A helical tryptophan, lying near two acidic side chains and a strand phenylalanine, marked the site where a nanobody (VHH) was modelled on its target, a thioesterase domain-containing protein from Halioxenophilus aromaticivorans. All structures and outcomes below were predictions, with no affinity measurements to support them.

Target sequence: MVVGVVEDWFSEALNWSFQEMHLEHKLGVPTVSIECQFQSACRIGDTIDFSLTLAHLGNSSCTVHIVAQCQDRPVFDTKNILVLTELSAEALVSRPFPESYREKMKPYLEG

Starting nanobody: QVQLVESGGGLVQPGRSLRLSCAASGYSIRFQLMAWYRQAPGKQRELVASIGALGRTNYADSVKGRFTISRDNGKNTVYLQMNSLKPEDTAVYYCNVPYRDYWGQGTQVTVSS

Here is the predicted structure of the unmutated complex.
Amino acid sequence: MVVGVVEDWFSEALNWSFQEMHLEHKLGVPTVSIECQFQSACRIGDTIDFSLTLAHLGNSSCTVHIVAQCQDRPVFDTKNILVLTELSAEALVSRPFPESYREKMKPYLEG
Amino acid sequence: QVQLVESGGGLVQPGRSLRLSCAASGYSIRFQLMAWYRQAPGKQRELVASIGALGRTNYADSVKGRFTISRDNGKNTVYLQMNSLKPEDTAVYYCNVPYRDYWGQGTQVTVSS
Repeated sequence: MVVGVVEDWFSEALNWSFQEMHLEHKLGVPTVSIECQFQSACRIGDTIDFSLTLAHLGNSSCTVHIVAQCQDRPVFDTKNILVLTELSAEALVSRPFPESYREKMKPYLEG
Repeated sequence: QVQLVESGGGLVQPGRSLRLSCAASGYSIRFQLMAWYRQAPGKQRELVASIGALGRTNYADSVKGRFTISRDNGKNTVYLQMNSLKPEDTAVYYCNVPYRDYWGQGTQVTVSS
């Protein structure tokens, strides 16, 4: 669920699908760190909901913050650190987010 | 630039209905909790209704059963259907993204005979 939401966010909110990123730009956004706090469980029949923000936006990295709730109680809180990297075979090399995409990311940055 | 633009307010008689719209630009509502707040003169702004990214809704007790919040992600728009309006519903209604503190300019709703 979380990985799918992050992928959808890149594709739909940033207009920058992982396929385009890989094939046209020869870049990827591997997750380098995941922090997750599981806070409660949903029961069968309950509806879960979420919100996505950025906890941090750096030159080459971002921290995607997904908070999930069931009814009025928190279910989980995750922070995924992603780093924009070259898909080179030699070494992991970070790359700054292109300015056009950075501008689309800024509205999600916490404040 | 992020904008939230409310519309659909007006003057109506008690018992009638209004439908408010909030169109977002520069920001995708698909991934966010969205909310309607209202503020009557001399009173604090209060939450009216909220709707999550997956459609879960919450309502203030004073509007339950009369108001319905909904979203259309394809139009990047949130709605508030207000039925059985009462004079105490008179307020400026604001669209809001709670987790990002984005607000619209507000639309006036006046319920008066």

Residues were numbered sequentially along each chain, not by an antibody scheme. In the starting model, the binder's CDR1 lay against the target helix bearing W9, CDR2 followed the strand at D49 and F50, and CDR3 reached P107 to L109. Each mutant was made from, and compared with, the running best, initially the starting nanobody.

## Mutant 1: Y27H/N58D

Y27H/N58D ranked lower than the start and was dropped. In CDR1, Y27 had rested against target P107 and Y108, whereas N58 in CDR2 had no stable contact. The mutant could not be placed reliably. A smaller, more polar histidine may have suited those rings less well, but the substitutions were not tested separately.

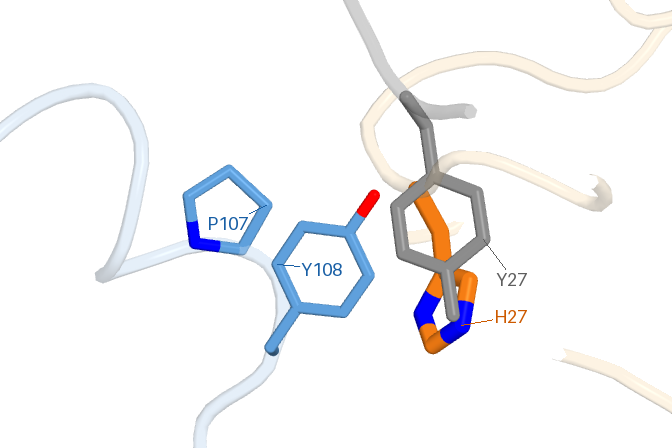
Y27H is shown with the old side chain in gray, the new one in orange, and target P107 and Y108 in blue. Throughout, dashed lines are the polar contacts of just the one model drawn; some don't hold up in repeat predictions, and the text doesn't count them.

## Mutant 2: F31G

F31G was predicted to diminish binding greatly. This CDR1 phenylalanine had nestled among target V5, D8, W9, A13 and F50, while its backbone hydrogen-bonded to that of L52. Glycine gave no dependable binding mode, probably because it left a largely hydrophobic pocket empty and loosened the loop.

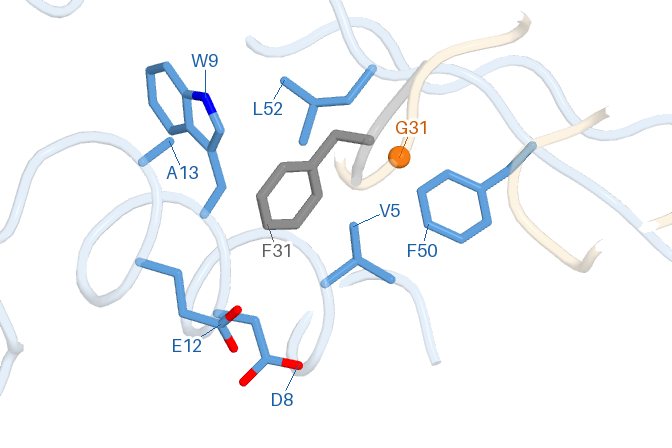
F31G is laid onto the earlier design's pose, among target V5, W9, A13, F50 and L52.

## Mutant 3: P98R

With P98R in CDR3, the modelled interface improved. Proline had made no lasting contact, while arginine just reached target D72, suggesting a favorable attraction between opposite charges. Binder S28 also gained contact with target A13, although binder L33 and Y99 lost their hold on S51, and R100 its packing against Y108. This mutant became the running best.

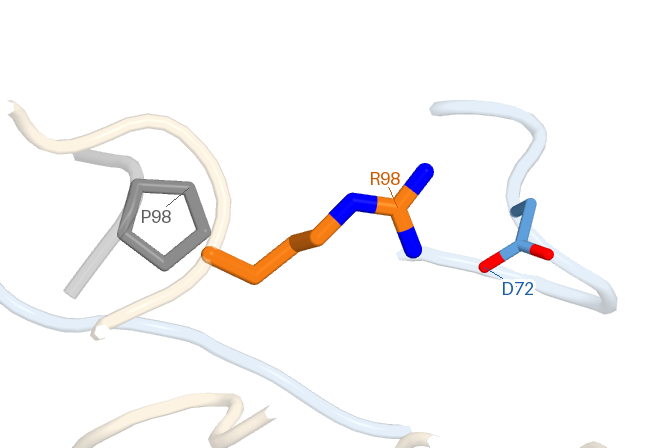
P98R is shown beside target D72.

## Mutant 4: Y27F/Y102L

Y27F/Y102L ranked about level with the running best and was not kept. F27 retained target Y108 but lost P107, and L102 in CDR3 lacked the tyrosine's hydrogen bond to the P107 backbone. Binder R30 lost its salt bridge to target D8, and S28 its contact with A13. New backbone hydrogen bonds, from binder L33 to target S51 and binder A53 to target F50, may have compensated.

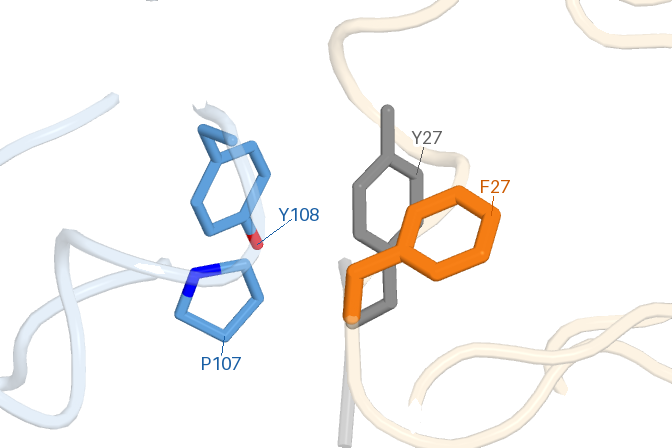
Y27F is shown with target P107 and Y108.

## Mutant 5: L54F

The modelled interface deteriorated with L54F. This CDR2 leucine had lain against target D49 and F50 and hydrogen-bonded to D49 through its backbone. No trustworthy arrangement emerged for the mutant. Phenylalanine preserved hydrophobicity, so its broad, rigid ring was the likelier difficulty.

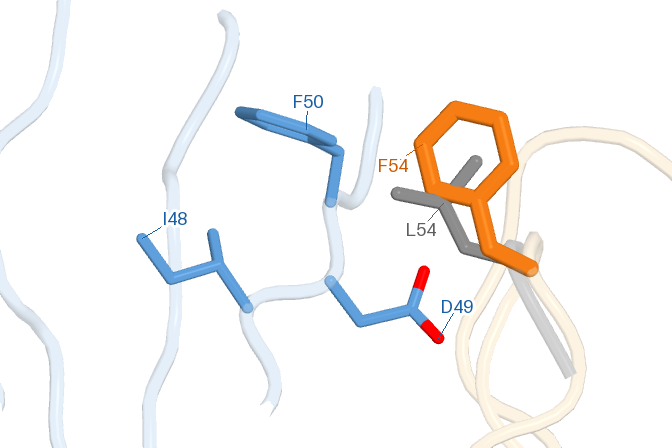
L54F is shown alongside target I48, D49 and F50.

## Mutant 6: G52M

G52M, also in CDR2, ranked far lower. The glycine had only grazed target D49, yet with methionine the nanobody's placement became uncertain. A side chain here plausibly crowded the adjoining turn, whose backbone hydrogen-bonded to D49, or disfavored a conformation available to glycine.

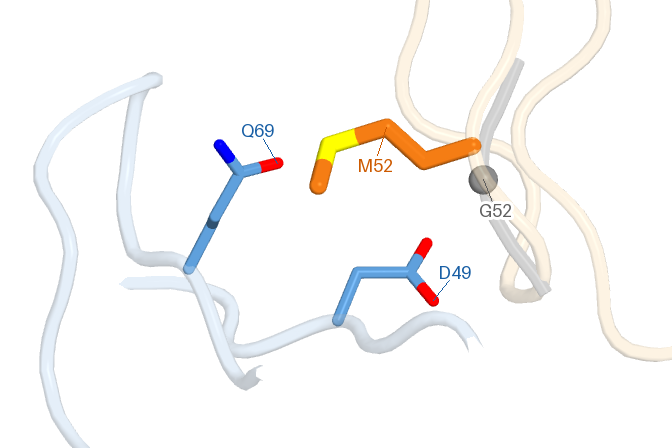
G52M is shown near target D49 and Q69.

## Mutant 7: Y102M

Y102M was predicted to diminish binding. The tyrosine's hydrogen bond to the target P107 backbone disappeared, and methionine found no consistent partner. Binder Y99 gained a hydrogen bond to target Q69, while S28 parted from target A13. The missing hydroxyl may explain the decline, although its loss had been tolerated in Y27F/Y102L, where other contacts formed.

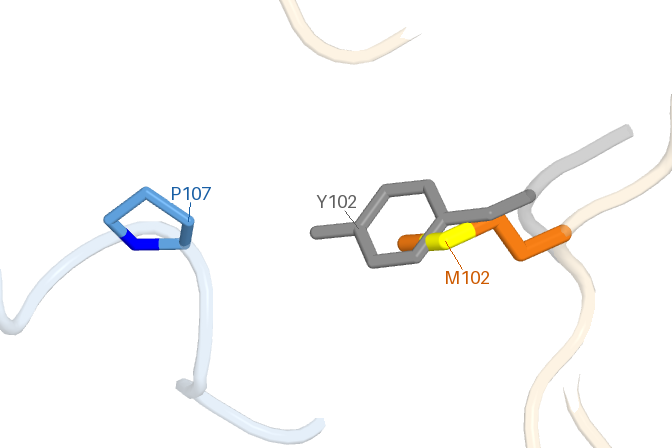
Y102M is shown next to target P107.

## Mutant 8: F31I

With F31I, the modelled interface deteriorated sharply. In the running best, the ring had contacted target D8, W9, E12, A13 and F50; isoleucine yielded no credible complex. Taken with F31G, this suggested that hydrophobicity alone was insufficient and that the pocket favored the reach and flat face of an aromatic ring.

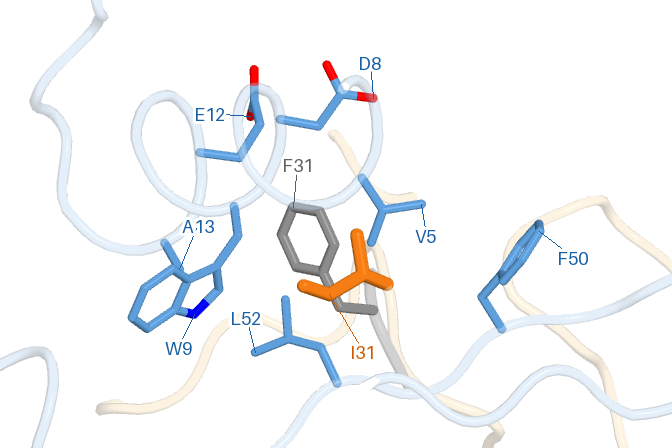
F31I is shown among target D8, W9, E12, A13 and F50.

## Mutant 9: R30E/Y99Q

R30E/Y99Q ranked much lower. R30 in CDR1 had formed salt bridges with target D8 and E12, while Y99 in CDR3 had only brushed Q69 and D72. The mutant had no well-defined position on the target. Repulsion between glutamate and the acidic helix was a likely cause, though a contribution from Y99Q could not be excluded.

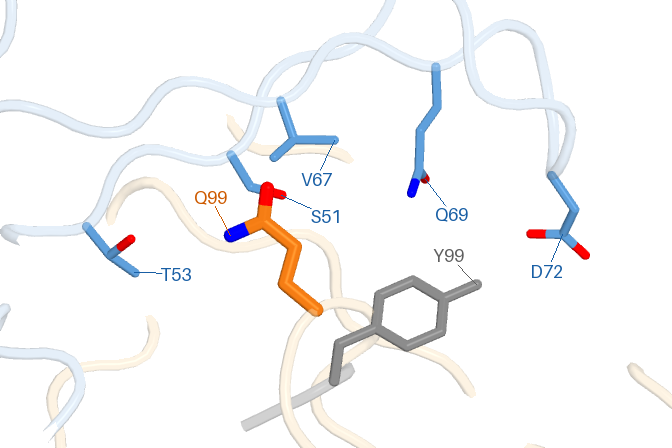
Y99Q is shown with target S51, T53, V67, Q69 and D72.

## Mutant 10: R98N

R98N was predicted to diminish binding severely. Arginine had lain just within reach of target D72, and the shorter, neutral asparagine left the complex unresolved. Lost charge attraction could be only part of the reason, since the starting design had been modelled in place with proline here. So light a contact did not explain so large a drop.

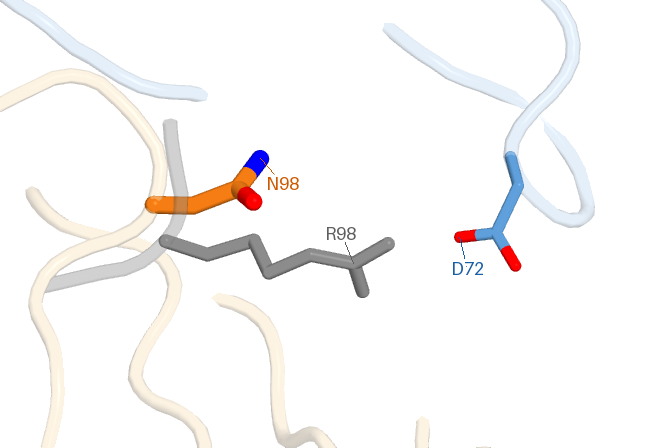
R98N is shown beside target D72.

## Mutant 11: G52R

The modelled interface deteriorated greatly with G52R. Although the glycine had sat at the edge of acidic target D49, a positive side chain produced no reliable fit. The similar results for methionine and arginine pointed to limited space or backbone geometry, whatever the charge.

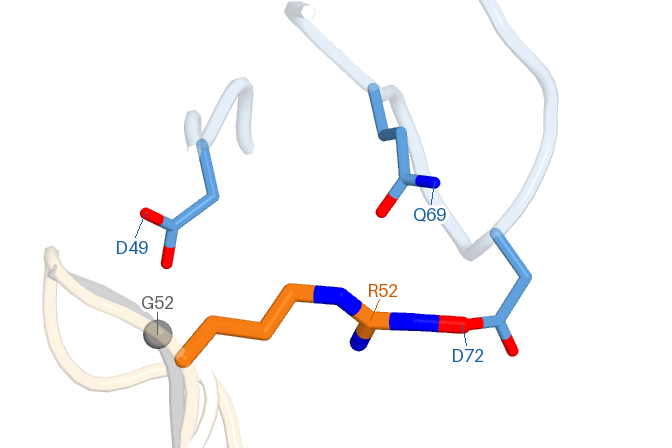
G52R is shown near target D49, Q69 and D72.

## Mutant 12: Q32D

Q32D in CDR1 was predicted to boost binding. Glutamine's hydrogen bond to the target L52 backbone was lost, and aspartate only skimmed F50 and S51. However, binder F31 gained packing against target V5 and L52, and R30 against D8, while binder R100 lost target T53. The shorter side chain may have let its neighbors settle more closely. Q32D joined P98R in the running best.

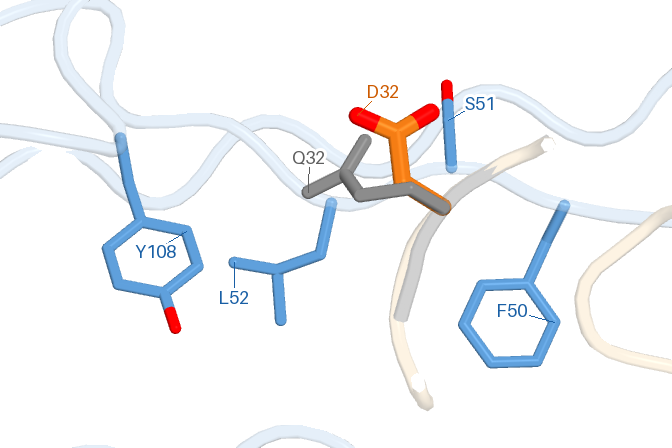
Q32D is shown with target F50, S51, L52 and Y108.

## Mutant 13: L54F

On the Q32D/P98R background, L54F ranked far lower. Leucine had still contacted target D49 and F50, and phenylalanine again prevented a convincing placement. The penalty was larger than before, and remained consistent with a poor fit for the ring beside this strand.

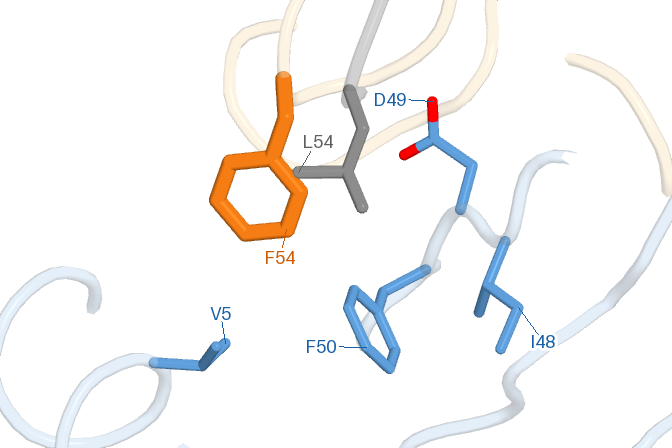
L54F is shown with target V5, I48, D49 and F50.

## Mutant 14: G52M/L54F

G52M/L54F was predicted to diminish binding markedly. Both original residues had bordered target D49, with leucine also against F50, and the double mutant found no clear binding mode. Each substitution had been unfavorable alone, and neither rescued the other.

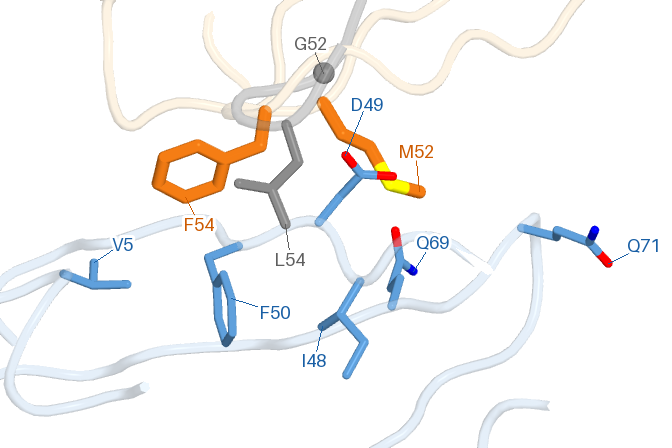
G52M/L54F is shown near target I48, D49, F50, Q69 and Q71.

## Mutant 15: G52M

When G52M alone was added to Q32D/P98R, the modelled interface deteriorated steeply. Glycine's marginal contact with target D49 again gave way to an uncertain complex. Q32D had apparently done nothing to make room for a long side chain here.

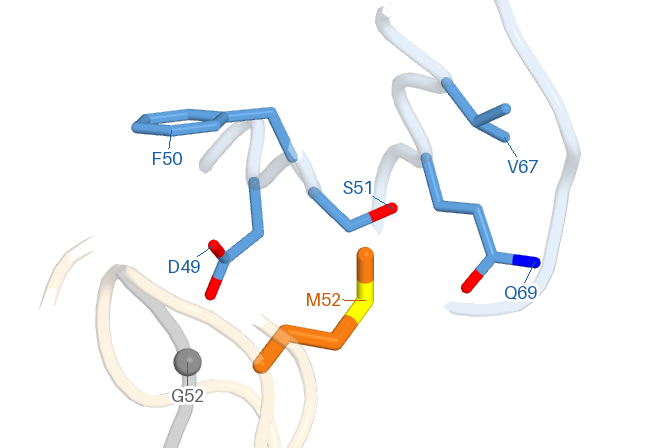
G52M is shown with target D49, F50, S51, V67 and Q69.

## Mutant 16: D101K

D101K in CDR3 ranked far lower. The aspartate had no persistent target contact and the mutant could not be positioned with confidence, so contacts offered no explanation. Reversing the charge might have disturbed the loop presenting binder R100 and Y102.

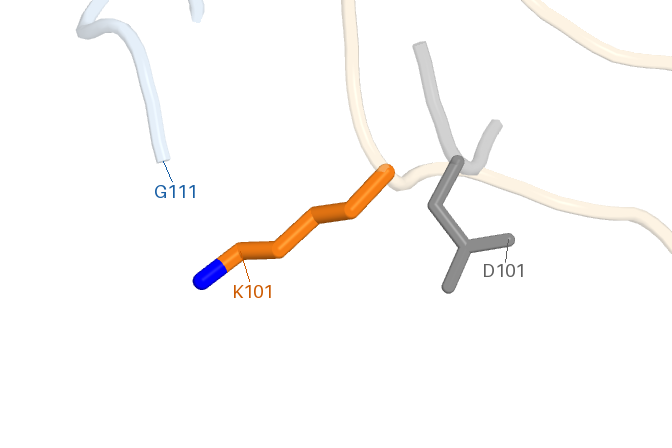
D101K is shown near target G111.

## Mutant 17: S28N/G52M

S28N/G52M was predicted to diminish binding greatly. S28 in CDR1 had touched target A13 and hydrogen-bonded through its backbone to Y108, while G52 had bordered target D49. No dependable complex was obtained. Because G52M alone had been similarly damaging, the result said little about S28N.

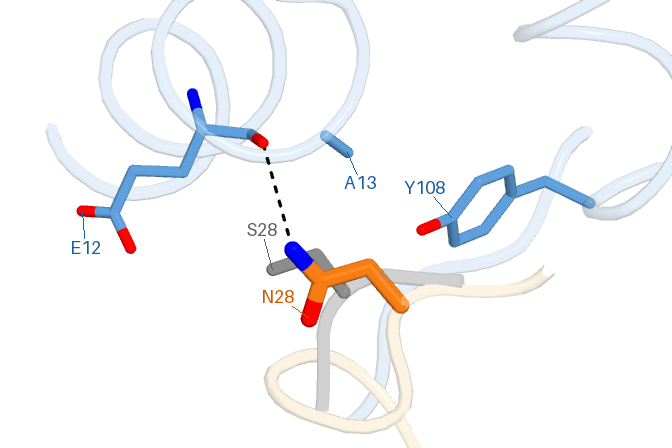
S28N is shown with target E12, A13 and Y108.

## Mutant 18: A53Y

A53Y in CDR2 ranked lower. Tyrosine kept alanine's contacts with target D49 and F50, added packing against V5 and D8, and gained hydrogen bonds to D8 and, through its backbone, F50. Binder L33, L47 and G52 also gained contacts. However, binder V2, S28 and R30 lost packing against target P107, A13 and D8, respectively. The bulky ring may have shifted the nanobody at a cost that outweighed these gains.

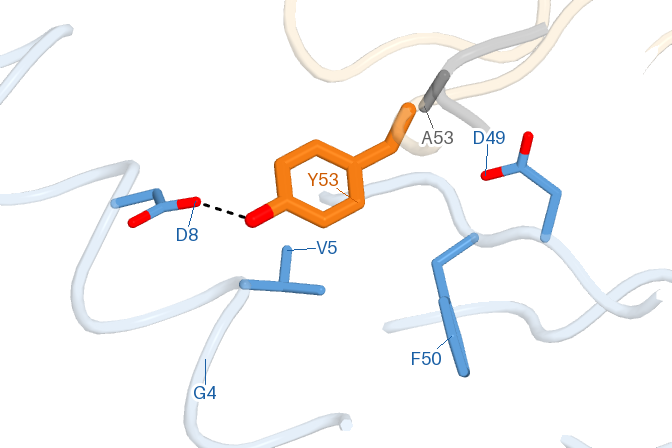
A53Y is shown among target G4, V5, D8, D49 and F50.

## Mutant 19: G26L/S28N

G26L/S28N in CDR1 ranked higher and became the running best. Leucine, like glycine, made only glancing contact with target P107. N28 kept serine's contacts with target A13 and Y108 and added a hydrogen bond to the E12 backbone, while binder R56 lost one to target Q71. The longer reach of the amide was a plausible benefit, but neither substitution was tested alone.

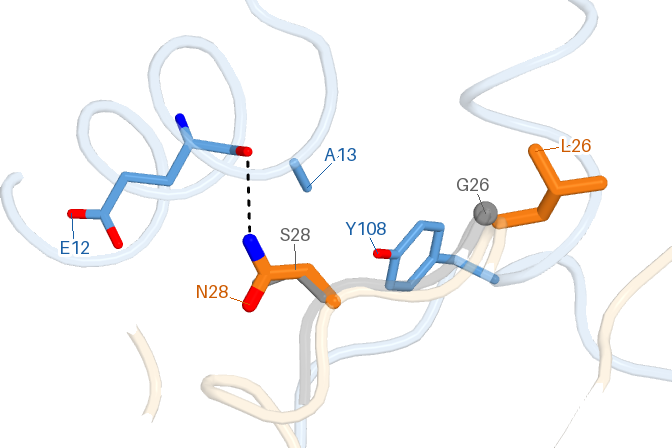
G26L/S28N is shown with target E12, A13 and Y108.

## The resulting design and the target's preferences

The best design overall carried G26L/S28N/Q32D/P98R. It ranked far higher than the start, and its interface was predicted with moderate confidence.

Final nanobody: QVQLVESGGGLVQPGRSLRLSCAASLYNIRFDLMAWYRQAPGKQRELVASIGALGRTNYADSVKGRFTISRDNGKNTVYLQMNSLKPEDTAVYYCNVRYRDYWGQGTQVTVSS

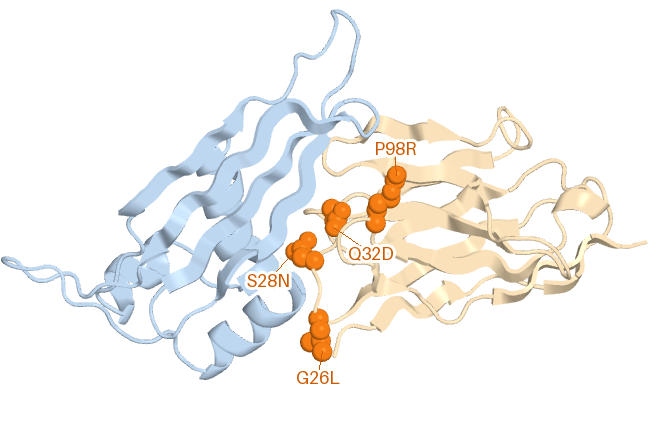
The whole final complex is shown with the target in pale blue, the binder in pale orange, and side chains that differ from the start as orange spheres.

The predictions favored a CDR1 anchored by phenylalanine at binder position 31, between the target's W9 helix and F50 strand, with arginine at 30 pairing with target D8 and E12. Around this core, they favored a short aspartate at 32, an aromatic ring at 27 against target Y108, and, as a pair, leucine at 26 and asparagine at 28.

In CDR2, the models preferred a compact glycine, alanine and leucine at 52 to 54, offering backbone hydrogen bonds to target D49. In CDR3, they preferred arginine at 98, which formed a salt bridge with target D72 in the final model. There, binder Y99 hydrogen-bonded to target Q69 and D72, while binder R100 and Y102 held the target backbone around P107.

The predictions argued against glycine or isoleucine at binder position 31, added bulk at 52 to 54, asparagine at 98, methionine at 102, and charge reversal at 101 and probably 30. Even residues with little direct contact mattered, and extra contacts did not by themselves boost predicted binding.